Engineer: The target is a bacterial 7-cyano-7-deazaguanine reductase.

Target sequence: MLEIYQRRNLILTEPNPGPRINYVVTLQSNLTGAKDVFPARLTLRYVPDRLILKTNSLAEYYAEIANIEFENFEAAAVLLMDDFNNELVPRWISLRLDKQTADNDQVFHHETALEDRQPKWGNPRLLDRLERY

Starting minibinder: MKLNLEGYDYVTYGDKIYPAEDVDDIIYELLEEAIEAVEETGEDKKIPVNYKLNGITFRQWIHVMR

Co-folded model of the target and the binder:
Amino acid sequence: MLEIYQRRNLILTEPNPGPRINYVVTLQSNLTGAKDVFPARLTLRYVPDRLILKTNSLAEYYAEIANIEFENFEAAAVLLMDDFNNELVPRWISLRLDKQTADNDQVFHHETALEDRQPKWGNPRLLDRLERY
Amino acid sequence: MKLNLEGYDYVTYGDKIYPAEDVDDIIYELLEEAIEAVEETGEDKKIPVNYKLNGITFRQWIHVMR
Repeated sequence: MLEIYQRRNLILTEPNPGPRINYVVTLQSNLTGAKDVFPARLTLRYVPDRLILKTNSLAEYYAEIANIEFENFEAAAVLLMDDFNNELVPRWISLRLDKQTADNDQVFHHETALEDRQPKWGNPRLLDRLERY
Repeated sequence: MKLNLEGYDYVTYGDKIYPAEDVDDIIYELLEEAIEAVEETGEDKKIPVNYKLNGITFRQWIHVMR
């Protein structure tokens, strides 16, 4: 189990090529790990400020997430959000963790969605044009 | 005929398949082109990119607008 700064250092970034324009990056992936939480789908959306993700780095980061036994589904979502928010320092960020559990003939859906933004940033036109989950 | 990509890392954009090690350069270049195009035309651009890294599949969309 890595310490928090060691885990966050796995999230690599590079300079935003367009810091004067607002755009949204949506990244969706399926994560594995401890059965109480995973498998689950992670949907990350953000409006970059100074940094964008180096996508090639995320596989190692997600491998370390798979080693964590979270107290509950919501704790996993919060940890993921805090890590990305700290490393990206985005203008706006939205994180959704969701899964389906099949038990006999029933399908149950579990979803946790988190949002944060820089205090002075707003772009309702951009956000209204995004498809909701 | 479809290629069997099981066990390989890769990036796809449109109908093209690229080496996974190029993923960050590909995304960066597509983003720059989209930013320039939106600044010139005022029309939104969406860039869908799919990739697989170390057994994990990713779907990425970049939505650029003024």

Analyst: Every structure and binding outcome here is computed, not measured.

Engineer: What does F58Y do in the binder's fourth strand?

Analyst: It ranks about level with the parent, our starting design, and is not kept. Either ring rests against target L27, S29, L58 and Y62, so the added hydroxyl seems tolerated without contributing anything.

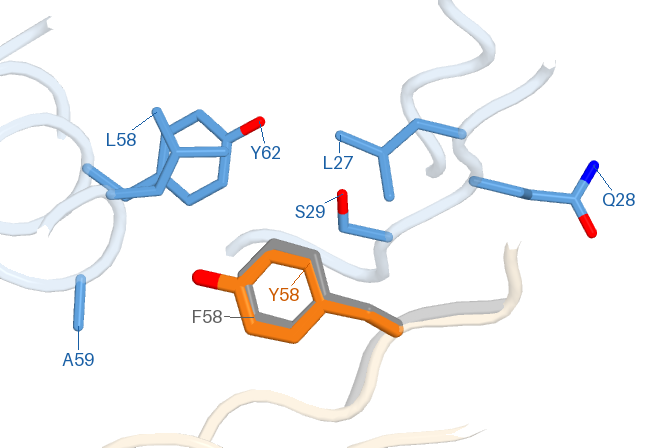
F58Y near target L27, S29, L58 and Y62, with the old side chain gray, the new one orange and target residues blue. Dashes in these pictures mark polar contacts in a single prediction; a bond that most other predictions lack is treated as absent in the text.

Engineer: And I27N, in the binder's first helix?

Analyst: That ranks far lower. The isoleucine only grazes target T55, yet the variant has no reliable docked position. So slight a contact cannot explain the drop; a polar amide may disturb the binder's own hydrophobic packing.

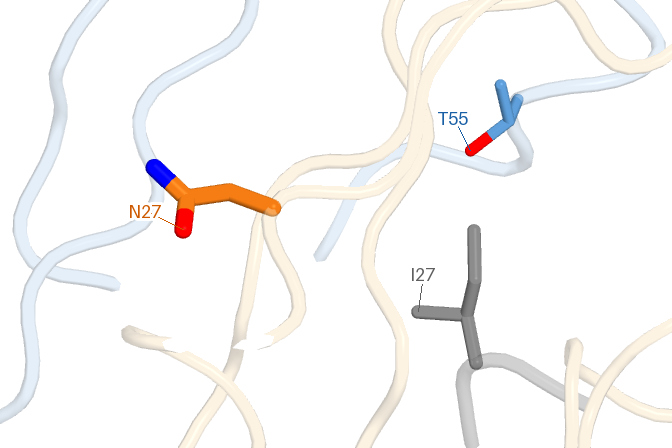
I27N overlaid on the parent's pose, beside target T55.

Engineer: How does D24L fare in the same helix?

Analyst: It scores below the parent. The aspartate lies against target K54 and N56 and hydrogen-bonds to the backbone of T55 and N56. Leucine removes a like charge near target E14 but cannot make those bonds, which may be why the binder's placement becomes uncertain.

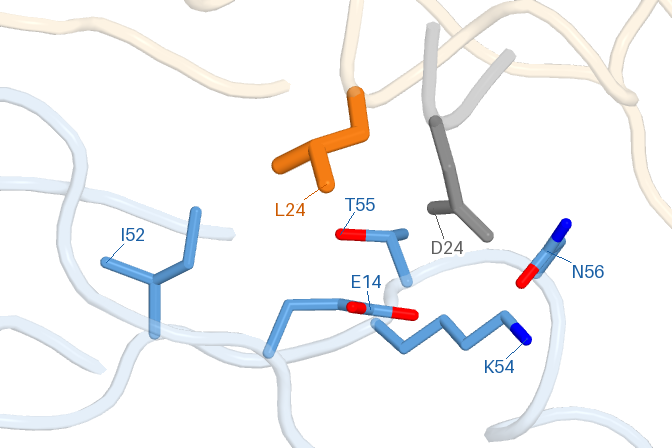
D24L with target E14, K54, T55 and N56.

Engineer: What about M65E, in the binder's terminal loop?

Analyst: The predicted effect is negative. Methionine nestles against target L126 and R129. Glutamate could in principle pair with the arginine, but no dependable complex emerges, perhaps because the nonpolar contact matters more.

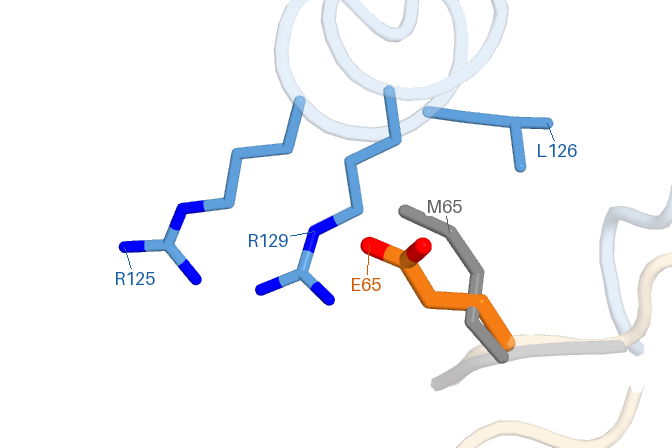
M65E beside target R125, L126 and R129.

Engineer: And the opposite charge, M65K?

Analyst: It ranks lower too, with the docking unresolved. Lysine is long and flexible like methionine, but its charge probably suits neither the target's hydrophobic L126 nor its positive R129.

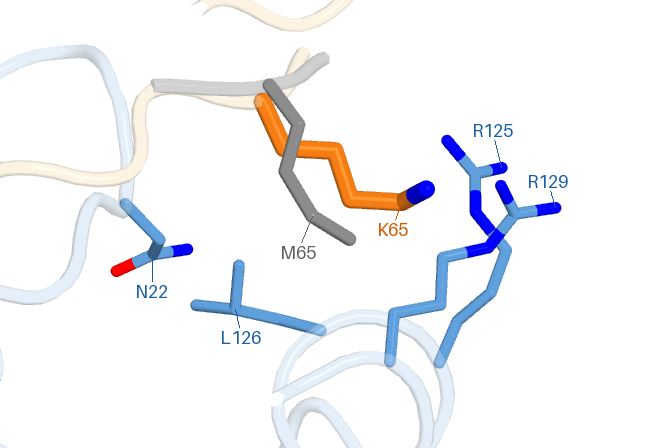
M65K with target N22, L126 and R129.

Engineer: What happens with F58W?

Analyst: The ranking hardly moves, so the parent stays. The larger ring keeps target L58 and Y62 while trading L27 and S29 for T55 and A59. Hydrogen bonds appear from binder Q60 to target T55 and from the binder's R66 backbone to target R125. However, binder L53 loses target N56 and binder I56 loses target Y62, so gains and losses may cancel.

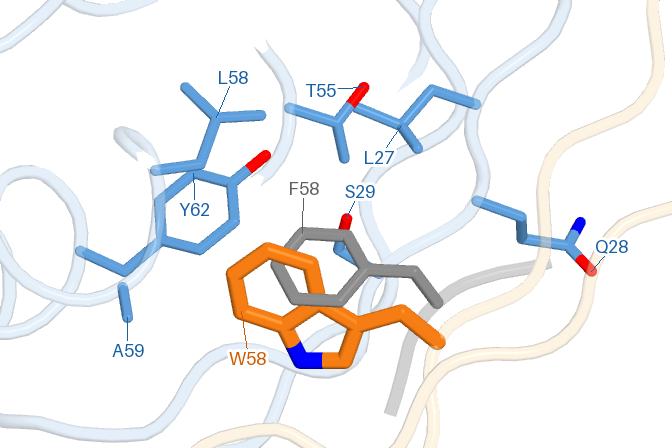
F58W among target L27, S29, T55, L58, A59 and Y62.

Engineer: How does M65R compare?

Analyst: It ranks worse than the parent. No trustworthy arrangement replaces methionine's contacts with target L126 and R129. Repulsion between the two arginines is a plausible cause.

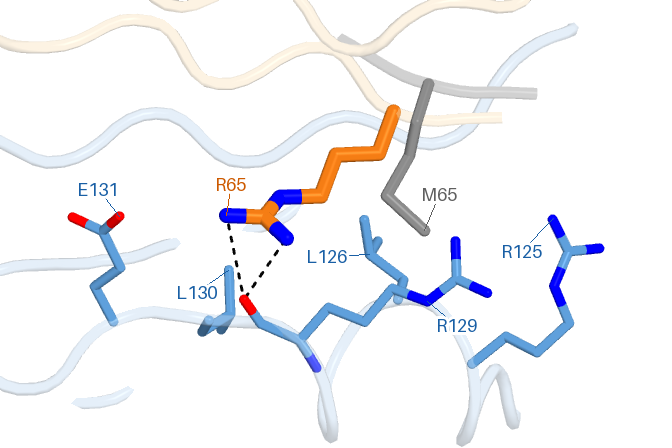
M65R near target L126, R129 and E131.

Engineer: What about V64W, at the end of the binder's fourth strand?

Analyst: That scores below the parent. Valine sits against target Y23, while the tryptophan variant cannot be placed with confidence. The bulky ring may crowd this end of the strand.

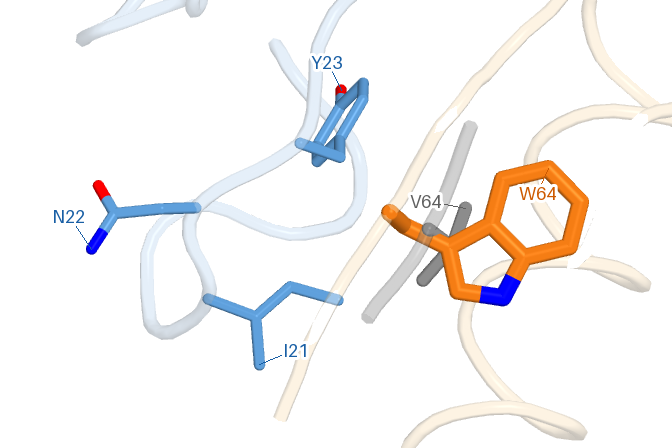
V64W beside target I21, N22 and Y23.

Engineer: And I62R, on the same face of that strand?

Analyst: Its predicted effect is negative. Isoleucine covers target Y23 and V25, and with arginine the binding geometry is uncertain. Burying a charge on that largely nonpolar patch is probably costly.

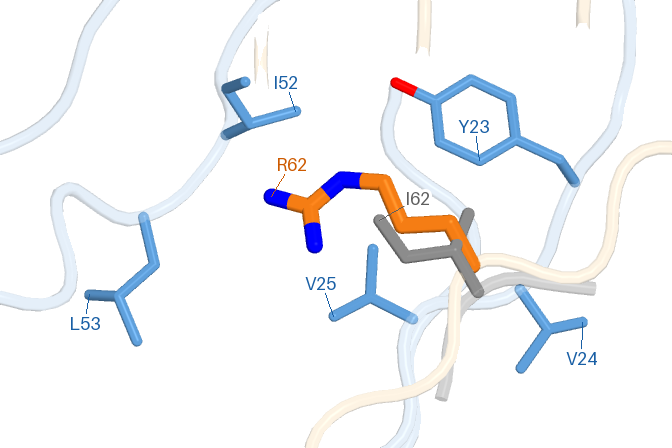
I62R with target Y23, V25 and I52.

Engineer: Back in the binder's first helix, what does I35W do?

Analyst: It ranks about the same and is not adopted. Isoleucine touches target P17, I21 and Y23, whereas tryptophan keeps only I21. The binder's R66 backbone gains a hydrogen bond to target N22, possibly offsetting the losses, which include binder D24's bond to target N56 and binder E32's contact with target P17.

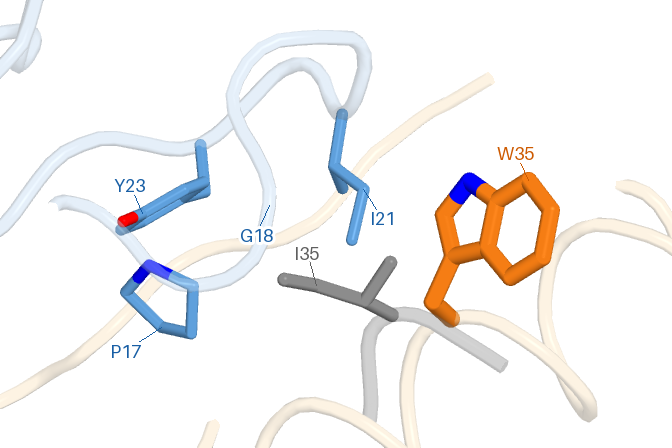
I35W near target P17, I21 and Y23.

Engineer: How does the V64K trial come out?

Analyst: It ranks lower, with no clear bound arrangement. Lysine is charged and lacks valine's strand-favoring branching, so both substitutions here suggest that a compact nonpolar residue suits target Y23.

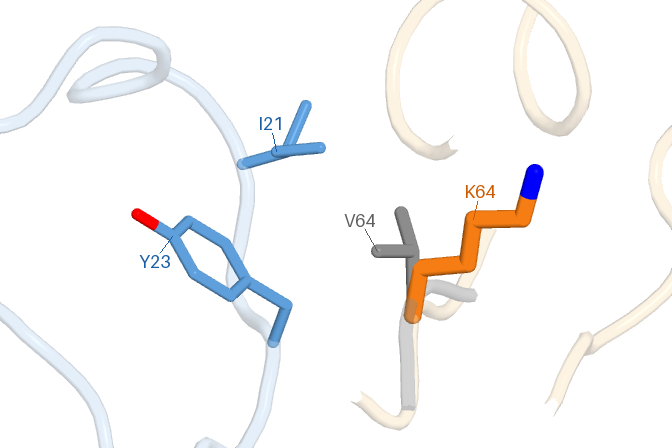
V64K beside target I21 and Y23.

Engineer: And D24I?

Analyst: It scores below the parent, and its placement is doubtful. Like leucine, isoleucine cannot reproduce aspartate's hydrogen bonds to the target backbone at T55 and N56. Those seem to outweigh any repulsion from target E14.

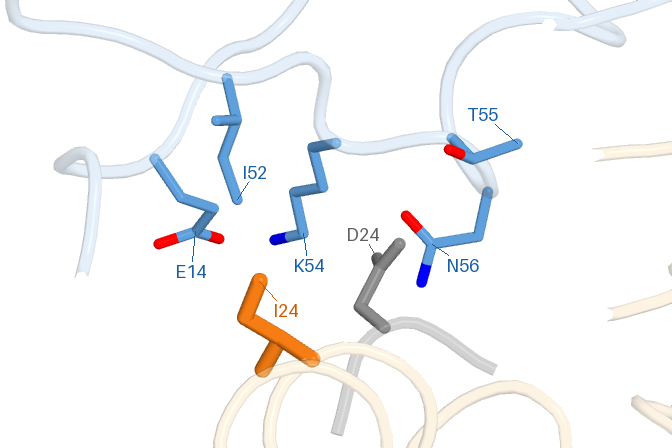
D24I with target E14, K54, T55 and N56.

Engineer: What about Y51L, in the binder's third strand?

Analyst: It ranks higher and becomes the parent. Leucine meets target T55 just as tyrosine does, and binder Q60 gains a hydrogen bond to that threonine. The smaller side chain may leave room for it. The same bond appears with F58W without a net gain, though, so it may be only part of the explanation.

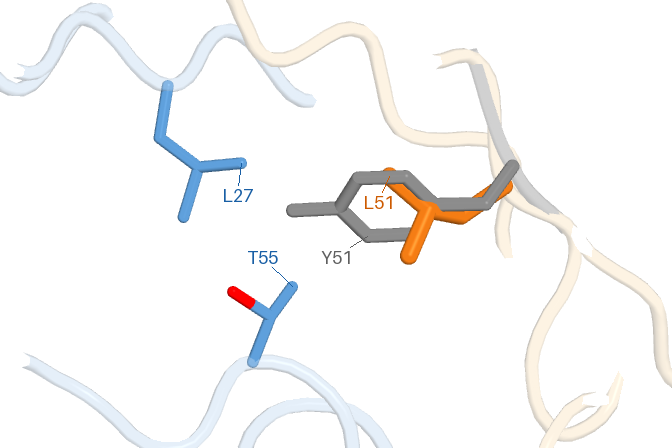
Y51L near target L27 and T55.

Engineer: With Y51L in place, what does M65E do?

Analyst: It ranks worse than the new parent. This time the contacts are defined: glutamate stays against target L126 and R129 and forms a salt bridge with R129. That exposed charge pair apparently fails to repay the loss of methionine's hydrophobic side chain.

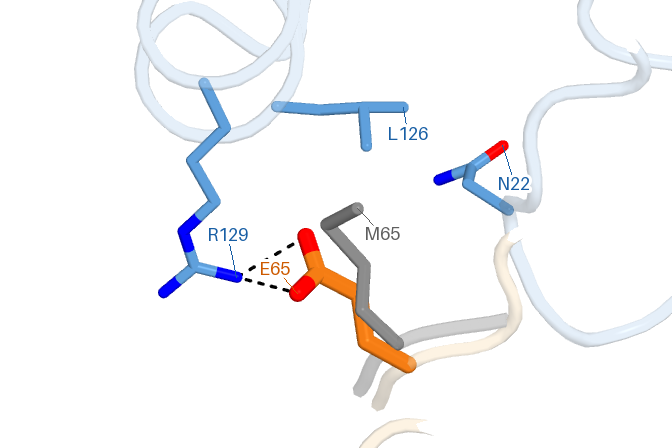
M65E with target N22, L126 and R129.

Engineer: And I27E on this parent?

Analyst: The predicted effect is strongly negative, leaving no credible docking. Isoleucine's marginal contact with target T55 explains little. As with asparagine, I suspect that a polar group disrupts the packing that supports the helix.

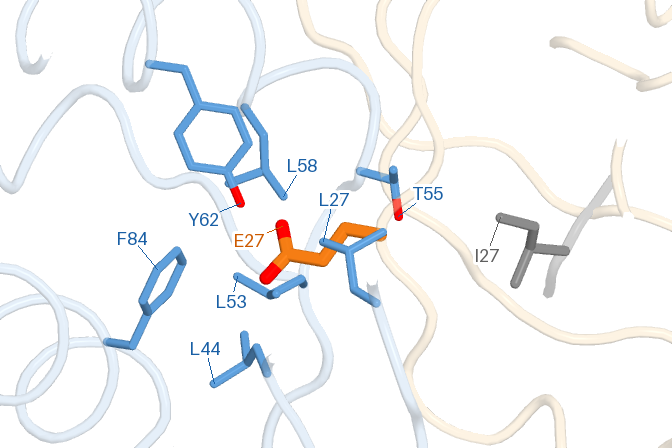
I27E overlaid on the parent's pose, with target L27, L53, T55 and L58.

Engineer: How about L31F, one turn along that helix?

Analyst: It ranks lower. Leucine touches target P17 and Y23. Phenylalanine keeps both and reaches V25 and I52, while binder I35 picks up target Y23. The added contacts don't explain the decline, although the rigid ring might strain the fit.

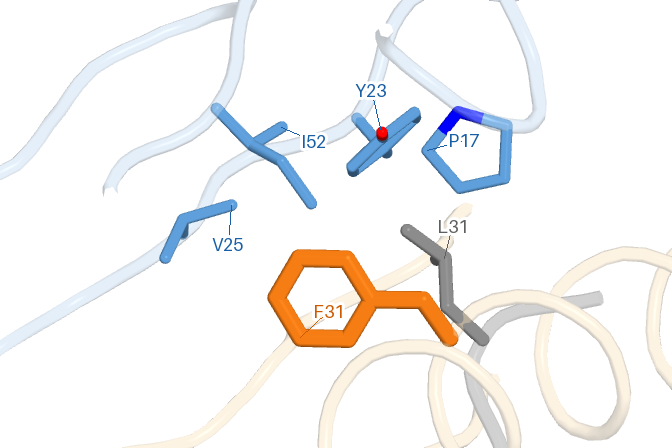
L31F among target P17, Y23, V25 and I52.

Engineer: What does P48F do in the binder's third strand?

Analyst: It ranks far higher and is carried forward. Neither residue makes a consistent target contact, so the benefit is probably indirect. Binder L53 and I56 both gain contact with target A59, while binder L51 leaves target T55. Replacing proline restores a backbone NH and may regularize the strand, or the ring may improve the binder's internal packing. This trial cannot separate the two.

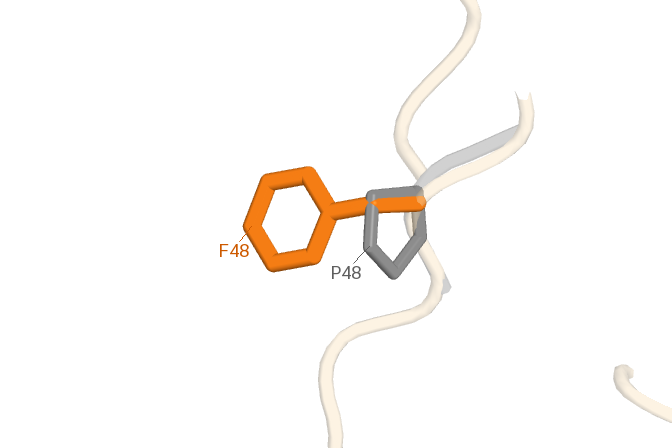
P48F, with no target residue close enough to be drawn.

Engineer: And I27E, with both Y51L and P48F present?

Analyst: It scores far below that parent. Isoleucine still only brushes target T55, and the glutamate variant again lacks a reliable placement. The apparent need for a hydrophobic residue here persists in this background.

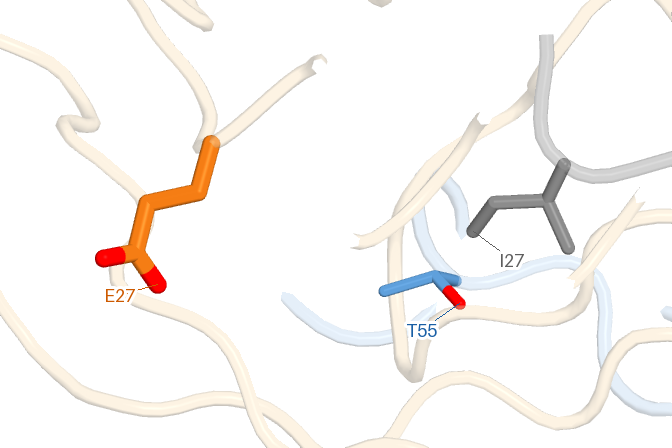
I27E overlaid on the parent's pose, next to target T55.

Engineer: Which design is best overall?

Analyst: Y51L/P48F, which ranks far above the start and has a confidently predicted interface.

Final sequence: MKLNLEGYDYVTYGDKIYPAEDVDDIIYELLEEAIEAVEETGEDKKIFVNLKLNGITFRQWIHVMR

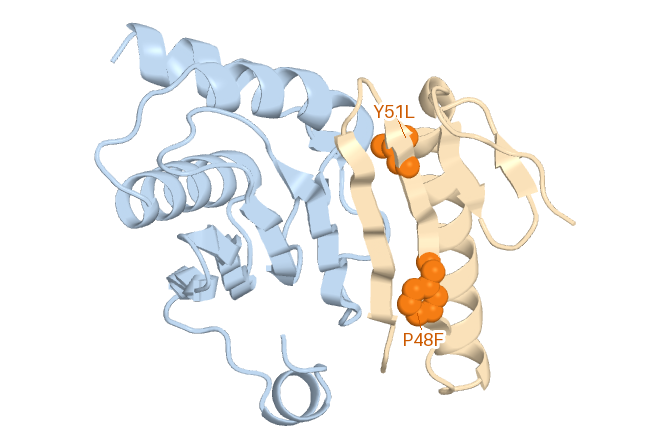
The whole final complex, with the target pale blue, the binder pale orange and the Y51L/P48F side chains as orange spheres.

Engineer: So what does this target want from a binder?

Analyst: The predictions favor a strand that pairs with the target's own. The backbones of binder R59, W61, H63 and M65 hydrogen-bond to those of target Q28, T26, V24 and N22. Along this stretch, binder position 58 suits an aromatic ring against target L58 and Y62, with no advantage in going beyond phenylalanine. Branched nonpolar residues at binder 62 and 64 cover target Y23, and methionine at binder 65 suits target L126 and R129.

On the binder's helix, the models favor aspartate at 24 to bond with the target backbone at T55 and N56, and isoleucine at 27, probably for structural support. Binder Y28, L31 and I35 gather around target P17. In the binder's third strand, leucine at 51 is preferred to tyrosine, and phenylalanine at 48 to proline, although neither ends up in steady contact with the target.

The predictions argue against polar residues at binder 27, aliphatic ones at 24, charges at 62, 64 or 65, and bulky rings at 31 or 64. An extra contact or salt bridge alone is no assurance of better predicted binding.